# Nanobody variants against molybdopterin-guanine dinucleotide biosynthesis protein A

The target was bacterial molybdopterin-guanine dinucleotide biosynthesis protein A, possibly a single domain of it. The site spanned helices, strands and loops, mixing acidic and hydrophobic residues.

Target sequence: MDRDVVDVTRTGEYRLRLKFQDGTVGELDFAGFLSFSGVFAPLKDPAEFAKVRVDPELGTVVWPNGADLDPYVLYSRVTGAPLPGQA

Starting nanobody: QVQLQESGGGTVQPGGSLKLSCSAAPEPGFIVGMVGWFRQAPGQEREFVAGIRVLGGKTYYADSVKGRFTISRDNAMNAVYLQMNSVKAEDTAVYYCAAREAIGGNSDPRKLDYWGQGTQVTVSS

Here is the predicted structure of the unmutated complex.
């Protein structure tokens, strides 16, 4: 559970502040990050995007339709760190 | 996309052990994010067995296999393994490897997009 997200705060229409298990905090604009396709298509509606929560079992943010994001991808976007095993 | 190939299936005695392998061959630019094992016995629905987040190694298990099965990964080999210990007759099934891309997808180990052809495991006395 190295990169679990432990807290999420909405800071703008598609902006979230994320806190990770290691204490790292960062903010991402998901409009520039997500294509809003597939499972993410309903989240283009800001009211649906706003329903985000942390799922402690998954260790990441989830939406009611089951959409979620890999916490290592989120951590990489916040910190600039490369993904594990990707050099 | 990604091609998946299972191996290691066979016949094993009750209480015995067997190790399944899933070899992943992703296309350039495809990052494997989740790999899972599912099984299906004749006349039953396919059920989740175990999953692993490849990037961080977090593991997930169905209650029916907790403490008996272990999922692991070898990133150098692009492989995921299912170590099956203390097997029971009820573990007899075709076992399928499945995977999902890391970016832009659901991280739930029960919601996977790419599937192998399956490998038979038979527990017989």
């Amino acid at each position: 559970m190295d990169r679990d997200v432990v807290d999420v705060t909405r800071t703008g229409e598609y902006r979230l502040r994320l806190k990770f298990q290691d204490g790292t905090v960062g903010e991402l604009d998901f409009a520039g990050f997500l294509s809003f396709s597939g499972v993410f298509a309903p989240l283009k509606d800001p009211a649906e995007f706003a329903k985000v929560r942390v799922d402690p079992e998954l260790g990441t943010v989830v939406w009611p339709n089951g959409a979620d994001l890999d916490p290592y991808v989120l951590y990489s976007r916040v910190t600039g760190a490369p993904l594990p095993g990707q050099a | 996309q990604v091609q998946l190939q299972e191996s290691g299936g066979g016949t094993v005695q009750p209480g015995g052990s067997l190790k399944l392998s899933c070899s992943a061959a992703p296309e350039p630019g495809f990052i494997v994010g989740m790999v899972g094992w599912f099984r299906q016995a004749p006349g039953q629905e396919r059920e989740f067995v175990a999953g692993i987040r490849v990037l961080g190694g977090k593991t997930y298990y169905a209650d029916s296999v907790k403490g008996r099965f272990t999922i692991s990964r070898d990133n150098a080999m692009n492989a995921v393994y299912l170590q099956m210990n203390s097997v029971k007759a009820e573990d007899t099934a075709v076992y399928y490897c499945a995977a999902r891309e890391a970016i832009g997808g659901n991280s739930d180990p029960r919601k996977l997009d790419y599937w192998g052809q399956g490998t038979q495991v038979t527990v017989s006395s």

Every structure, and every gain or loss reported here, was computed rather than measured. Numbering is sequential along each chain and follows no antibody scheme. All substitutions were in the binder, and each variant was built on and compared with the incumbent, the best design up to then.

## p.Gly56Arg/p.Ser107Arg

Gly56 in CDR2 and Ser107 in CDR3 had no assignable contacts, because the starting nanobody could not be placed reliably on the target. The variant gave a predicted affinity gain and became the incumbent. Arg56 formed salt bridges with target Asp2 and Asp4 and lay against Tyr72, while Arg107 met target Leu58. Positive charge plausibly suited this acidic surface, though neither arginine was tested alone.

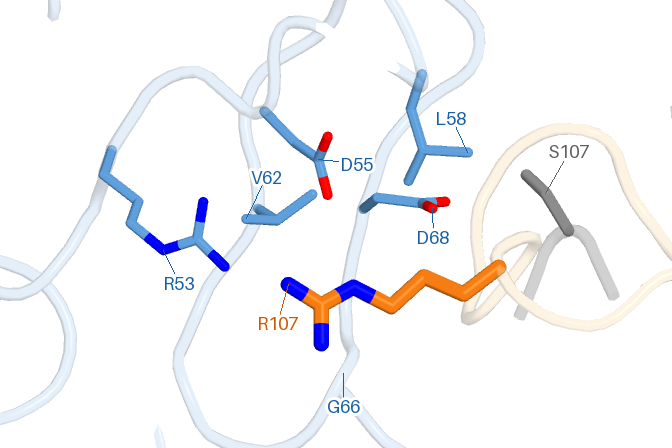
The p.Ser107Arg substitution near target Asp55, Leu58 and Asp68, with the old binder laid onto the new pose (old side chain gray, new orange, target residues blue). Each close-up shows one of several predicted models, with close polar atoms joined by dashes; the text goes by what most predictions agree on, which may be fewer bonds.

## p.Gly104Thr

Gly104 in CDR3 shared a backbone hydrogen bond with target Asp68. With threonine there, binding was expected to decrease, and the incumbent stayed. No dependable pose emerged. A branched side chain may have crowded the contact or restricted a backbone shape open to glycine.

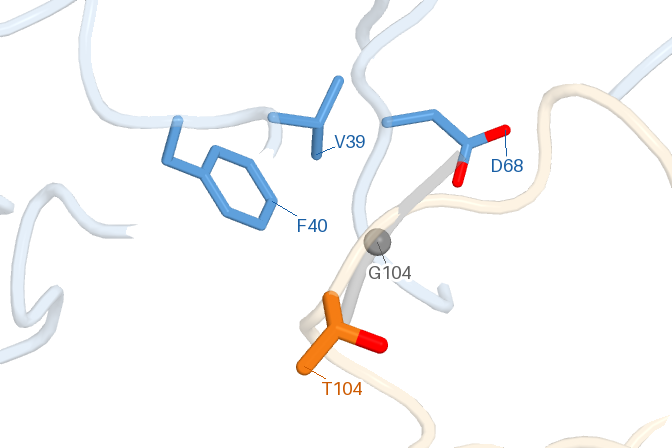
The p.Gly104Thr substitution with target Val39, Phe40 and Asp68.

## p.Arg53Pro/p.Leu55Phe/p.Ala102Leu

In CDR2, Arg53 grazed target Leu58 and Pro71, and Leu55 rested on Asp70 and Tyr72. Ala102 in CDR3 touched target Asp70 and hydrogen-bonded to it backbone to backbone. Together, the substitutions were a large predicted setback for binding. The nanobody lost its defined placement. Proline removed a charge and may have distorted CDR2, but either bulkier neighbor could also have contributed.

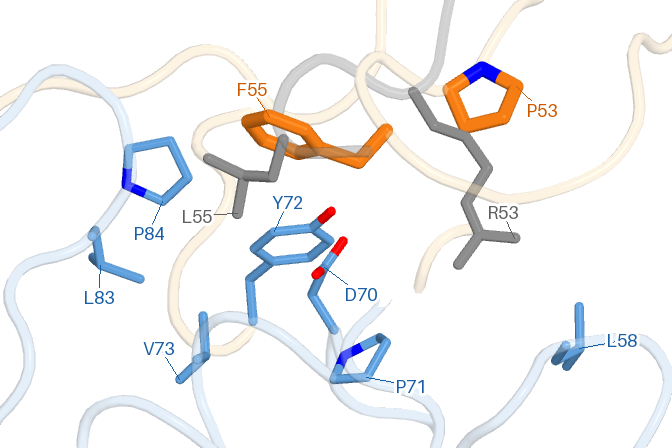
The p.Leu55Phe and p.Arg53Pro substitutions with target Leu58, Asp70 and Tyr72.

## p.Leu55Ile/p.Ala102Ile/p.Ile103Tyr

Leu55 and Ala102 both met target Asp70, and Leu55 also reached Tyr72. Ile103 in CDR3 sat against target Phe40, Leu69 and Val73. This combination was likely a large improvement, and it became the incumbent.

The pose shifted. Ile55 now contacted target Tyr72 and Pro84, Ile102 contacted Asp70 and Val73, and Tyr103 touched Val73. Binder Arg53 gained a salt bridge with target Asp68, while Gly104 lost its backbone bond there. Better hydrophobic fit and charge pairing may explain the result, with no single substitution isolated.

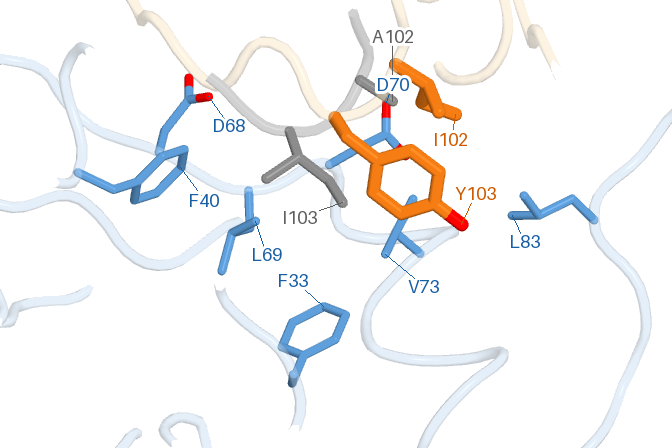
The p.Ile103Tyr and p.Ala102Ile substitutions with target Phe40, Asp70 and Val73.

## p.Arg56Phe/p.Gly105Asn

Arg56 paired with target Asp4, hydrogen-bonded to the backbone of Glu57 and Leu58, and lay along Leu58, Pro71 and Tyr72. Gly105 in CDR3 shared a backbone bond with target Asp68. Following these substitutions, the target was predicted to be bound far worse. The complex was left uncertain. Phenylalanine could not supply arginine's polar contacts, and asparagine may have disturbed the loop.

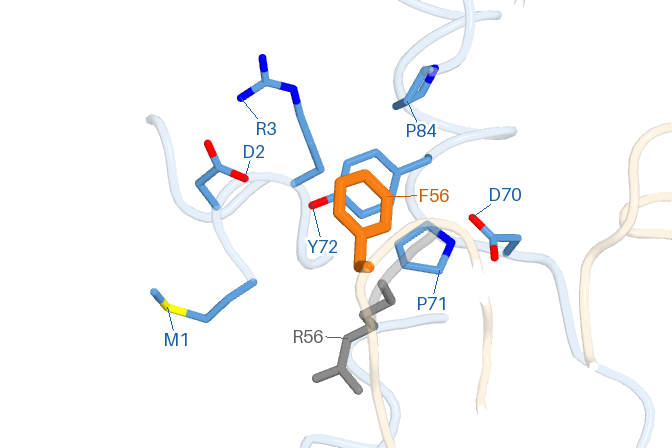
The p.Arg56Phe substitution, laid onto the earlier pose, near target Asp2, Pro71 and Tyr72.

## p.Ile55Asp/p.Ile102Leu/p.Gly105Ser

Ile55 touched target Tyr72 and Pro84, Ile102 touched Asp70 and Val73, and Gly105 bonded to the Asp68 backbone. The variant brought a large predicted affinity loss. No binding mode could be trusted. Aspartate put negative charge into a hydrophobic contact on an acidic target, a plausible cause that could not be separated from the CDR3 changes.

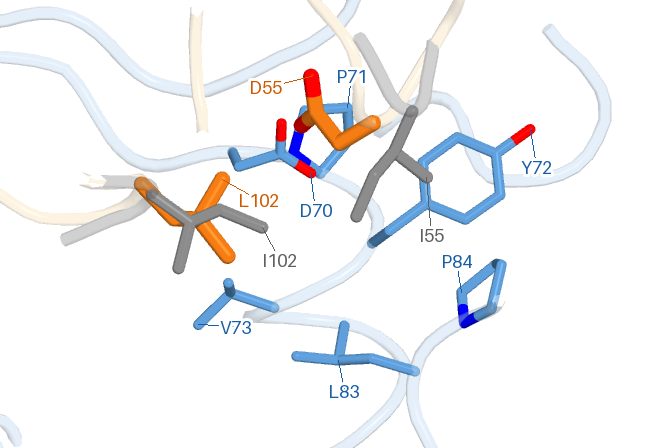
The p.Ile102Leu and p.Ile55Asp substitutions, laid onto the earlier pose, with target Tyr72, Val73 and Pro84.

## p.Ile102Val/p.Tyr103Trp/p.Gly104Ser

Ile102 and Tyr103 both met target Val73, with Ile102 also on Asp70, while Gly104 had no persistent partner. Binding of this variant was expected to fall sharply. Its position on the target was unresolved. Shrinking one side chain while enlarging the next two may have reshaped this stretch of CDR3.

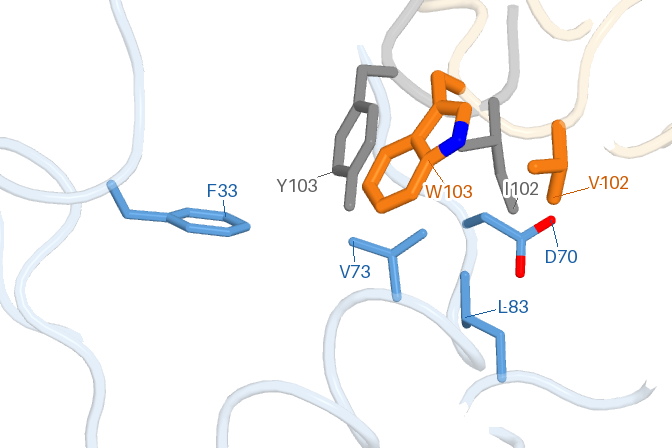
The p.Tyr103Trp and p.Ile102Val substitutions with target Phe33, Asp70 and Val73.

## p.Arg56Thr/p.Tyr103Ile/p.Arg107Ser

Arg56 held target Asp4 and nearby residues, and Tyr103 touched Val73. Arg107 paired with target Asp55 and bonded to the Gly66 backbone, despite sitting near the target's own Arg53. The set was modelled as a major setback for binding.

In a shifted pose, Thr56 kept only target Tyr72, Ile103 brushed Leu83, and Ser107 hydrogen-bonded to Asp68. Binder Arg53 moved from target Asp68 to Asp70, and Gly105 lost its backbone bond. The new contacts apparently did not compensate for the lost arginine salt bridges.

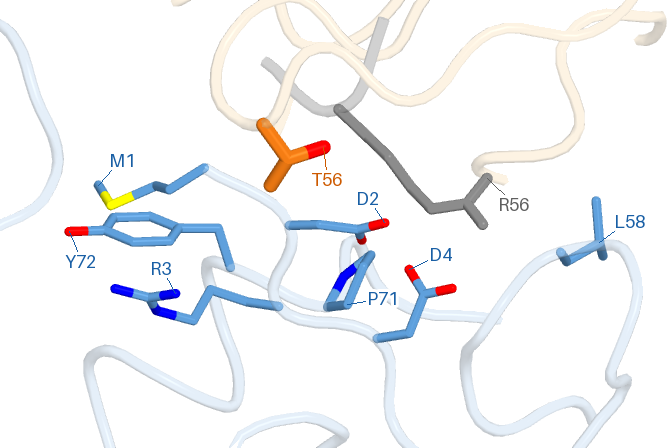
The p.Arg56Thr substitution with target Asp2, Asp4 and Tyr72.

## p.Arg53Gly/p.Tyr103Leu/p.Arg107Glu

Binder Arg53 and Arg107 formed salt bridges with target Asp68 and Asp55, respectively, and Tyr103 met Val73. These substitutions were likely a severe setback. No credible complex was obtained. Removing one positive charge and reversing another probably worked against the target's carboxylates.

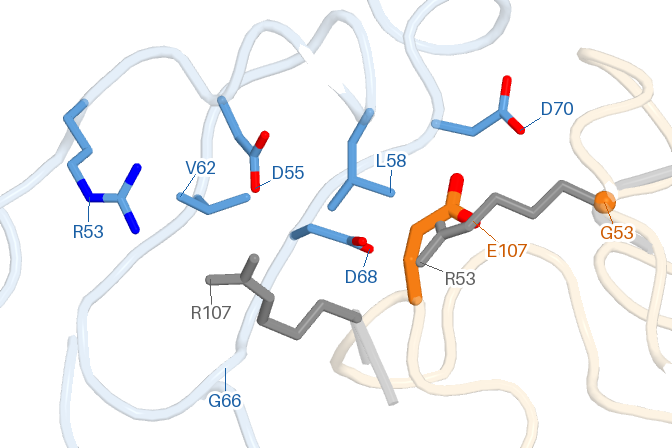
The p.Arg107Glu and p.Arg53Gly substitutions, laid onto the earlier pose, with target Arg53, Asp55 and Asp68.

## p.Ile55Phe/p.Tyr103Ile/p.Asn106Thr

Ile55 lay on target Tyr72 and Pro84, Tyr103 lay on Val73, and the backbone of CDR3 Asn106 hydrogen-bonded to Asp68. After these changes, the target was predicted to be bound worse. Phe55 and Ile103 kept the same partners, while Thr106 met target Val39 instead. Binder Ile102 gained target Leu83, but Arg56 lost Pro71 and Tyr72. The larger residue at 55 may have nudged its neighbor away.

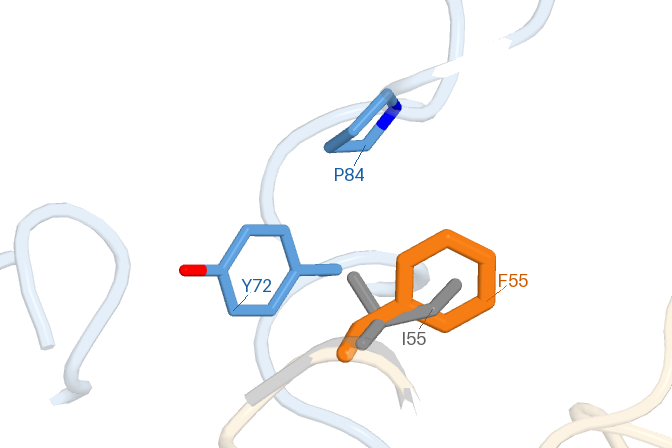
The p.Ile55Phe substitution with target Tyr72 and Pro84.

## p.Pro109Phe

Pro109 in CDR3 made no lasting contact with the target. The variant produced a large predicted affinity gain and became the incumbent.

Phe109 made no lasting contact either, but the interface rearranged. Binder Arg100 gained a salt bridge with target Asp68, Ile55 reached Leu83, and Tyr103 now sat against Leu34 and Phe40. Arg56 added target Asp2 while giving up its Glu57 bond and its packing with Leu58 and Pro71. The effect was presumably indirect: replacing a rigid proline with an aromatic residue may have let CDR3 settle differently.

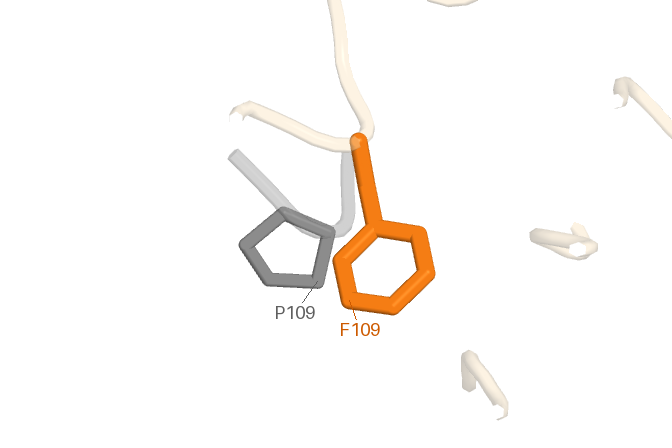
The p.Pro109Phe substitution, with no target residue close enough to be drawn.

## p.Arg56His/p.Arg100Tyr/p.Tyr103Trp

Arg56 paired with target Asp2 and Asp4, and Arg100 in CDR3 with Asp68. Tyr103 contacted target Leu34 and Phe40 and shared a backbone bond with Asp70. Binding was expected to decrease greatly. The variant had no well-defined pose. Neither tyrosine nor a mostly neutral histidine was likely to sustain the salt bridges, which obscured any effect of tryptophan.

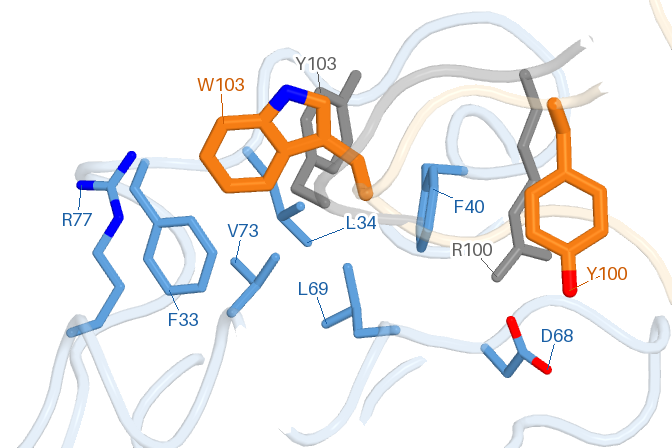
The p.Tyr103Trp and p.Arg100Tyr substitutions with target Leu34, Phe40 and Asp68.

## p.Ile102Thr/p.Asn106Gln

Ile102 only skimmed target Asp70, Val73 and Leu83, and Asn106 touched Val39. The pair was computed to be a large setback for binding. The nanobody could not be placed with confidence, and such modest contacts did not explain why.

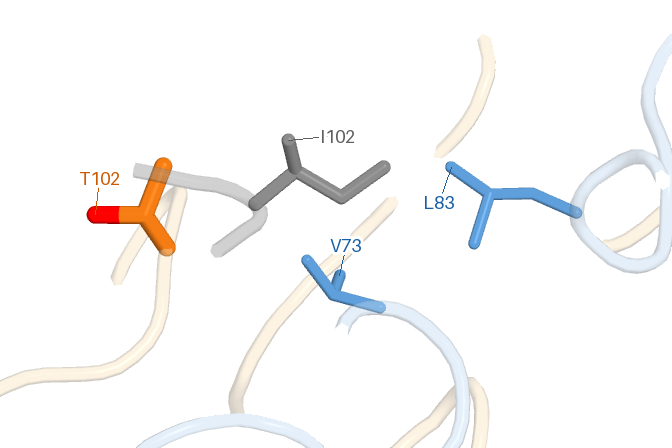
The p.Ile102Thr substitution with target Val73 and Leu83.

## p.Arg56Asn/p.Tyr103Ile

Arg56 engaged target Asp2, Asp4, Leu58 and Tyr72, while Tyr103 engaged Leu34, Phe40 and Asp70. This variant was likely a major setback. No reliable arrangement was found. Asparagine lacked arginine's charge and reach. Isoleucine had served at 103 in an earlier incumbent, but may have fitted the rearranged loop less well.

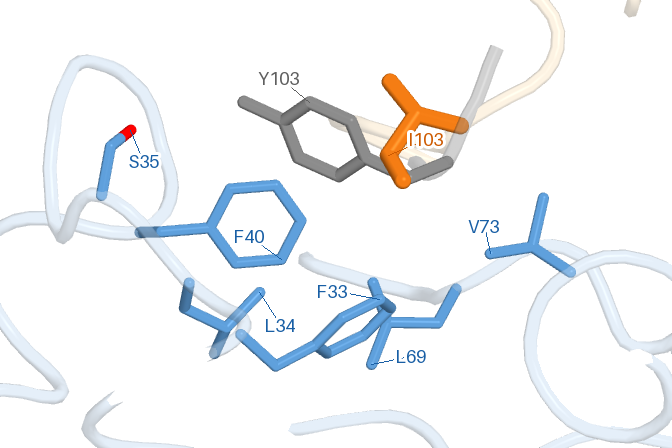
The p.Tyr103Ile substitution with target Leu34, Phe40 and Leu69.

## p.Tyr103Ser

Tyr103 rested on target Leu34 and Phe40, with its backbone bonded to Asp70. With serine in its place, the target was predicted to be bound far worse. Ser103 hydrogen-bonded to the backbone of target Asp68, but the earlier contacts were gone. This lone substitution suggested that a small polar group could not replace the ring's hydrophobic packing.

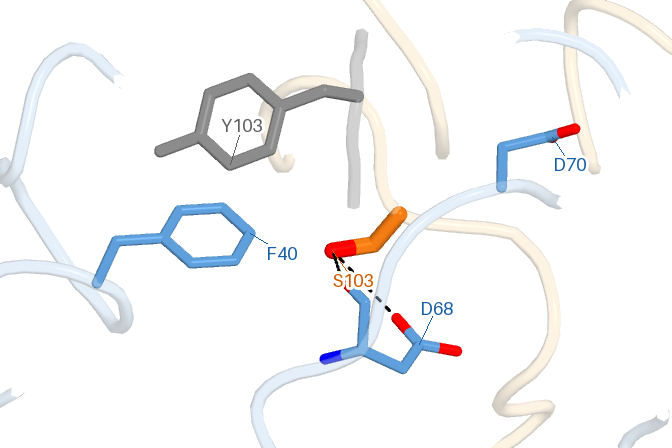
The p.Tyr103Ser substitution with target Phe40, Asp68 and Asp70, the old binder laid onto the new pose.

## p.Ile55Val/p.Tyr103Asn/p.Gly104Ser

Ile55 covered target Tyr72, Leu83 and Pro84, and Tyr103 met Leu34 and Phe40. Gly104 lightly touched target Phe40 and Asp68 through Asp70. The variant showed a steep predicted affinity loss. Its pose was indeterminate. Both hydrophobic contacts probably suffered from smaller side chains, although the added serine could also have been responsible.

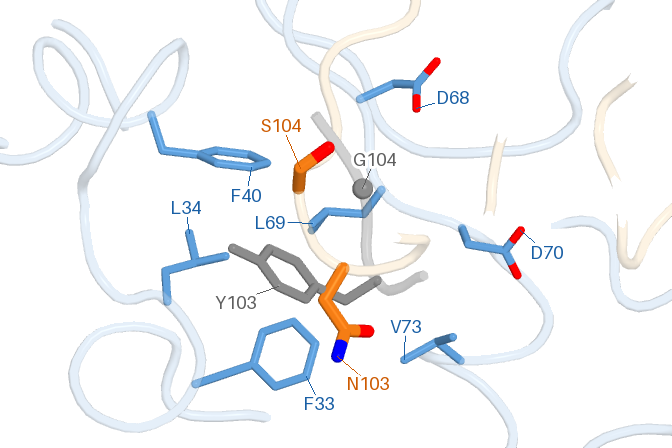
The p.Tyr103Asn and p.Gly104Ser substitutions, laid onto the earlier pose, with target Leu34, Phe40 and Asp68.

## p.Gly104Ser

Gly104 made only glancing contact with target Phe40, Asp68, Leu69 and Asp70. With serine there, binding was expected to drop sharply. Again no trustworthy pose formed. As with threonine, the position seemed to need glycine's small size or backbone freedom. This substitution might therefore have sufficed to undermine the earlier combinations containing it.

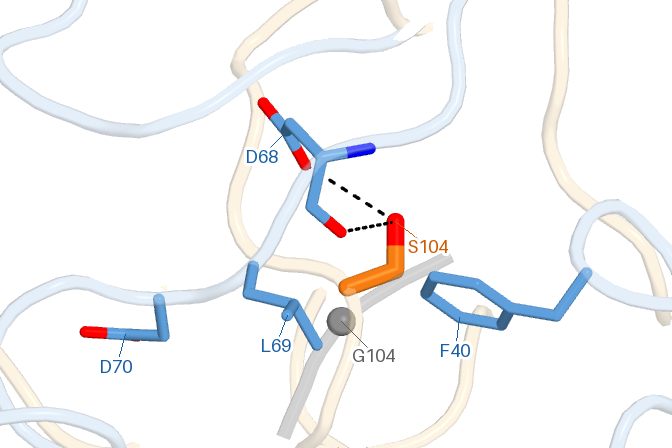
The p.Gly104Ser substitution with target Phe40, Asp68, Leu69 and Asp70.

## The overall best design

The best design was the incumbent established by p.Pro109Phe, carrying p.Leu55Ile/p.Gly56Arg/p.Ala102Ile/p.Ile103Tyr/p.Ser107Arg/p.Pro109Phe. It was predicted to bind far better than the start, with a confidently modelled interface.

Final sequence: QVQLQESGGGTVQPGGSLKLSCSAAPEPGFIVGMVGWFRQAPGQEREFVAGIRVIRGKTYYADSVKGRFTISRDNAMNAVYLQMNSVKAEDTAVYYCAAREIYGGNRDFRKLDYWGQGTQVTVSS

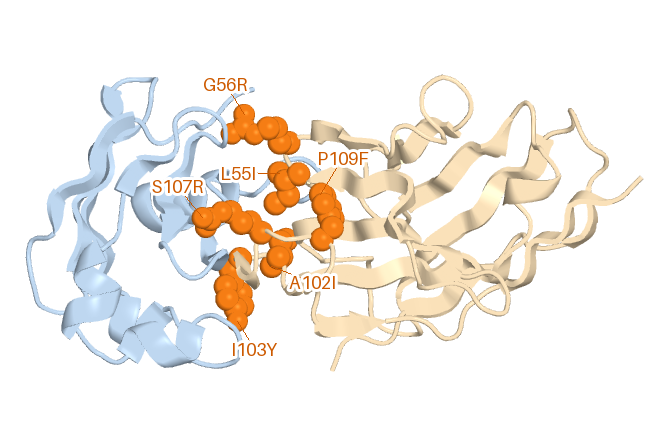
The whole final complex, with the target pale blue, the binder pale orange and the side chains that differ from the start as orange spheres.

## What this target wants from a binder

The predictions favored long, positive side chains facing the target's aspartates: binder Arg56 at Asp2 and Asp4, and binder Arg53 and Arg100 at Asp68. Binder Arg107 lay along target Val62, Gly66 and Asp68 and hydrogen-bonded to the backbone of Trp63, Gly66 and Ala67.

They also favored hydrophobic cover, with binder Ile55 on target Tyr72, Leu83 and Pro84, framework Met77 on Pro84, and Tyr103 on Leu34 and Phe40. CDR3 paired its backbone with the target's, through Tyr103 to Asp70, Gly105 to Asp68 and Arg107 to Gly66, while Asn106 touched target Val39. Glycine at binder position 104 and phenylalanine at 109 were preferred despite little or no direct contact.

The clearest things to avoid, each disfavored in single substitutions, were a side chain at binder position 104 and a small polar residue at 103. Removing the arginines, putting an acid at 55 or 107, and replacing Ile102 or Gly105 also fared poorly in the predictions, though only in combinations that left individual effects uncertain.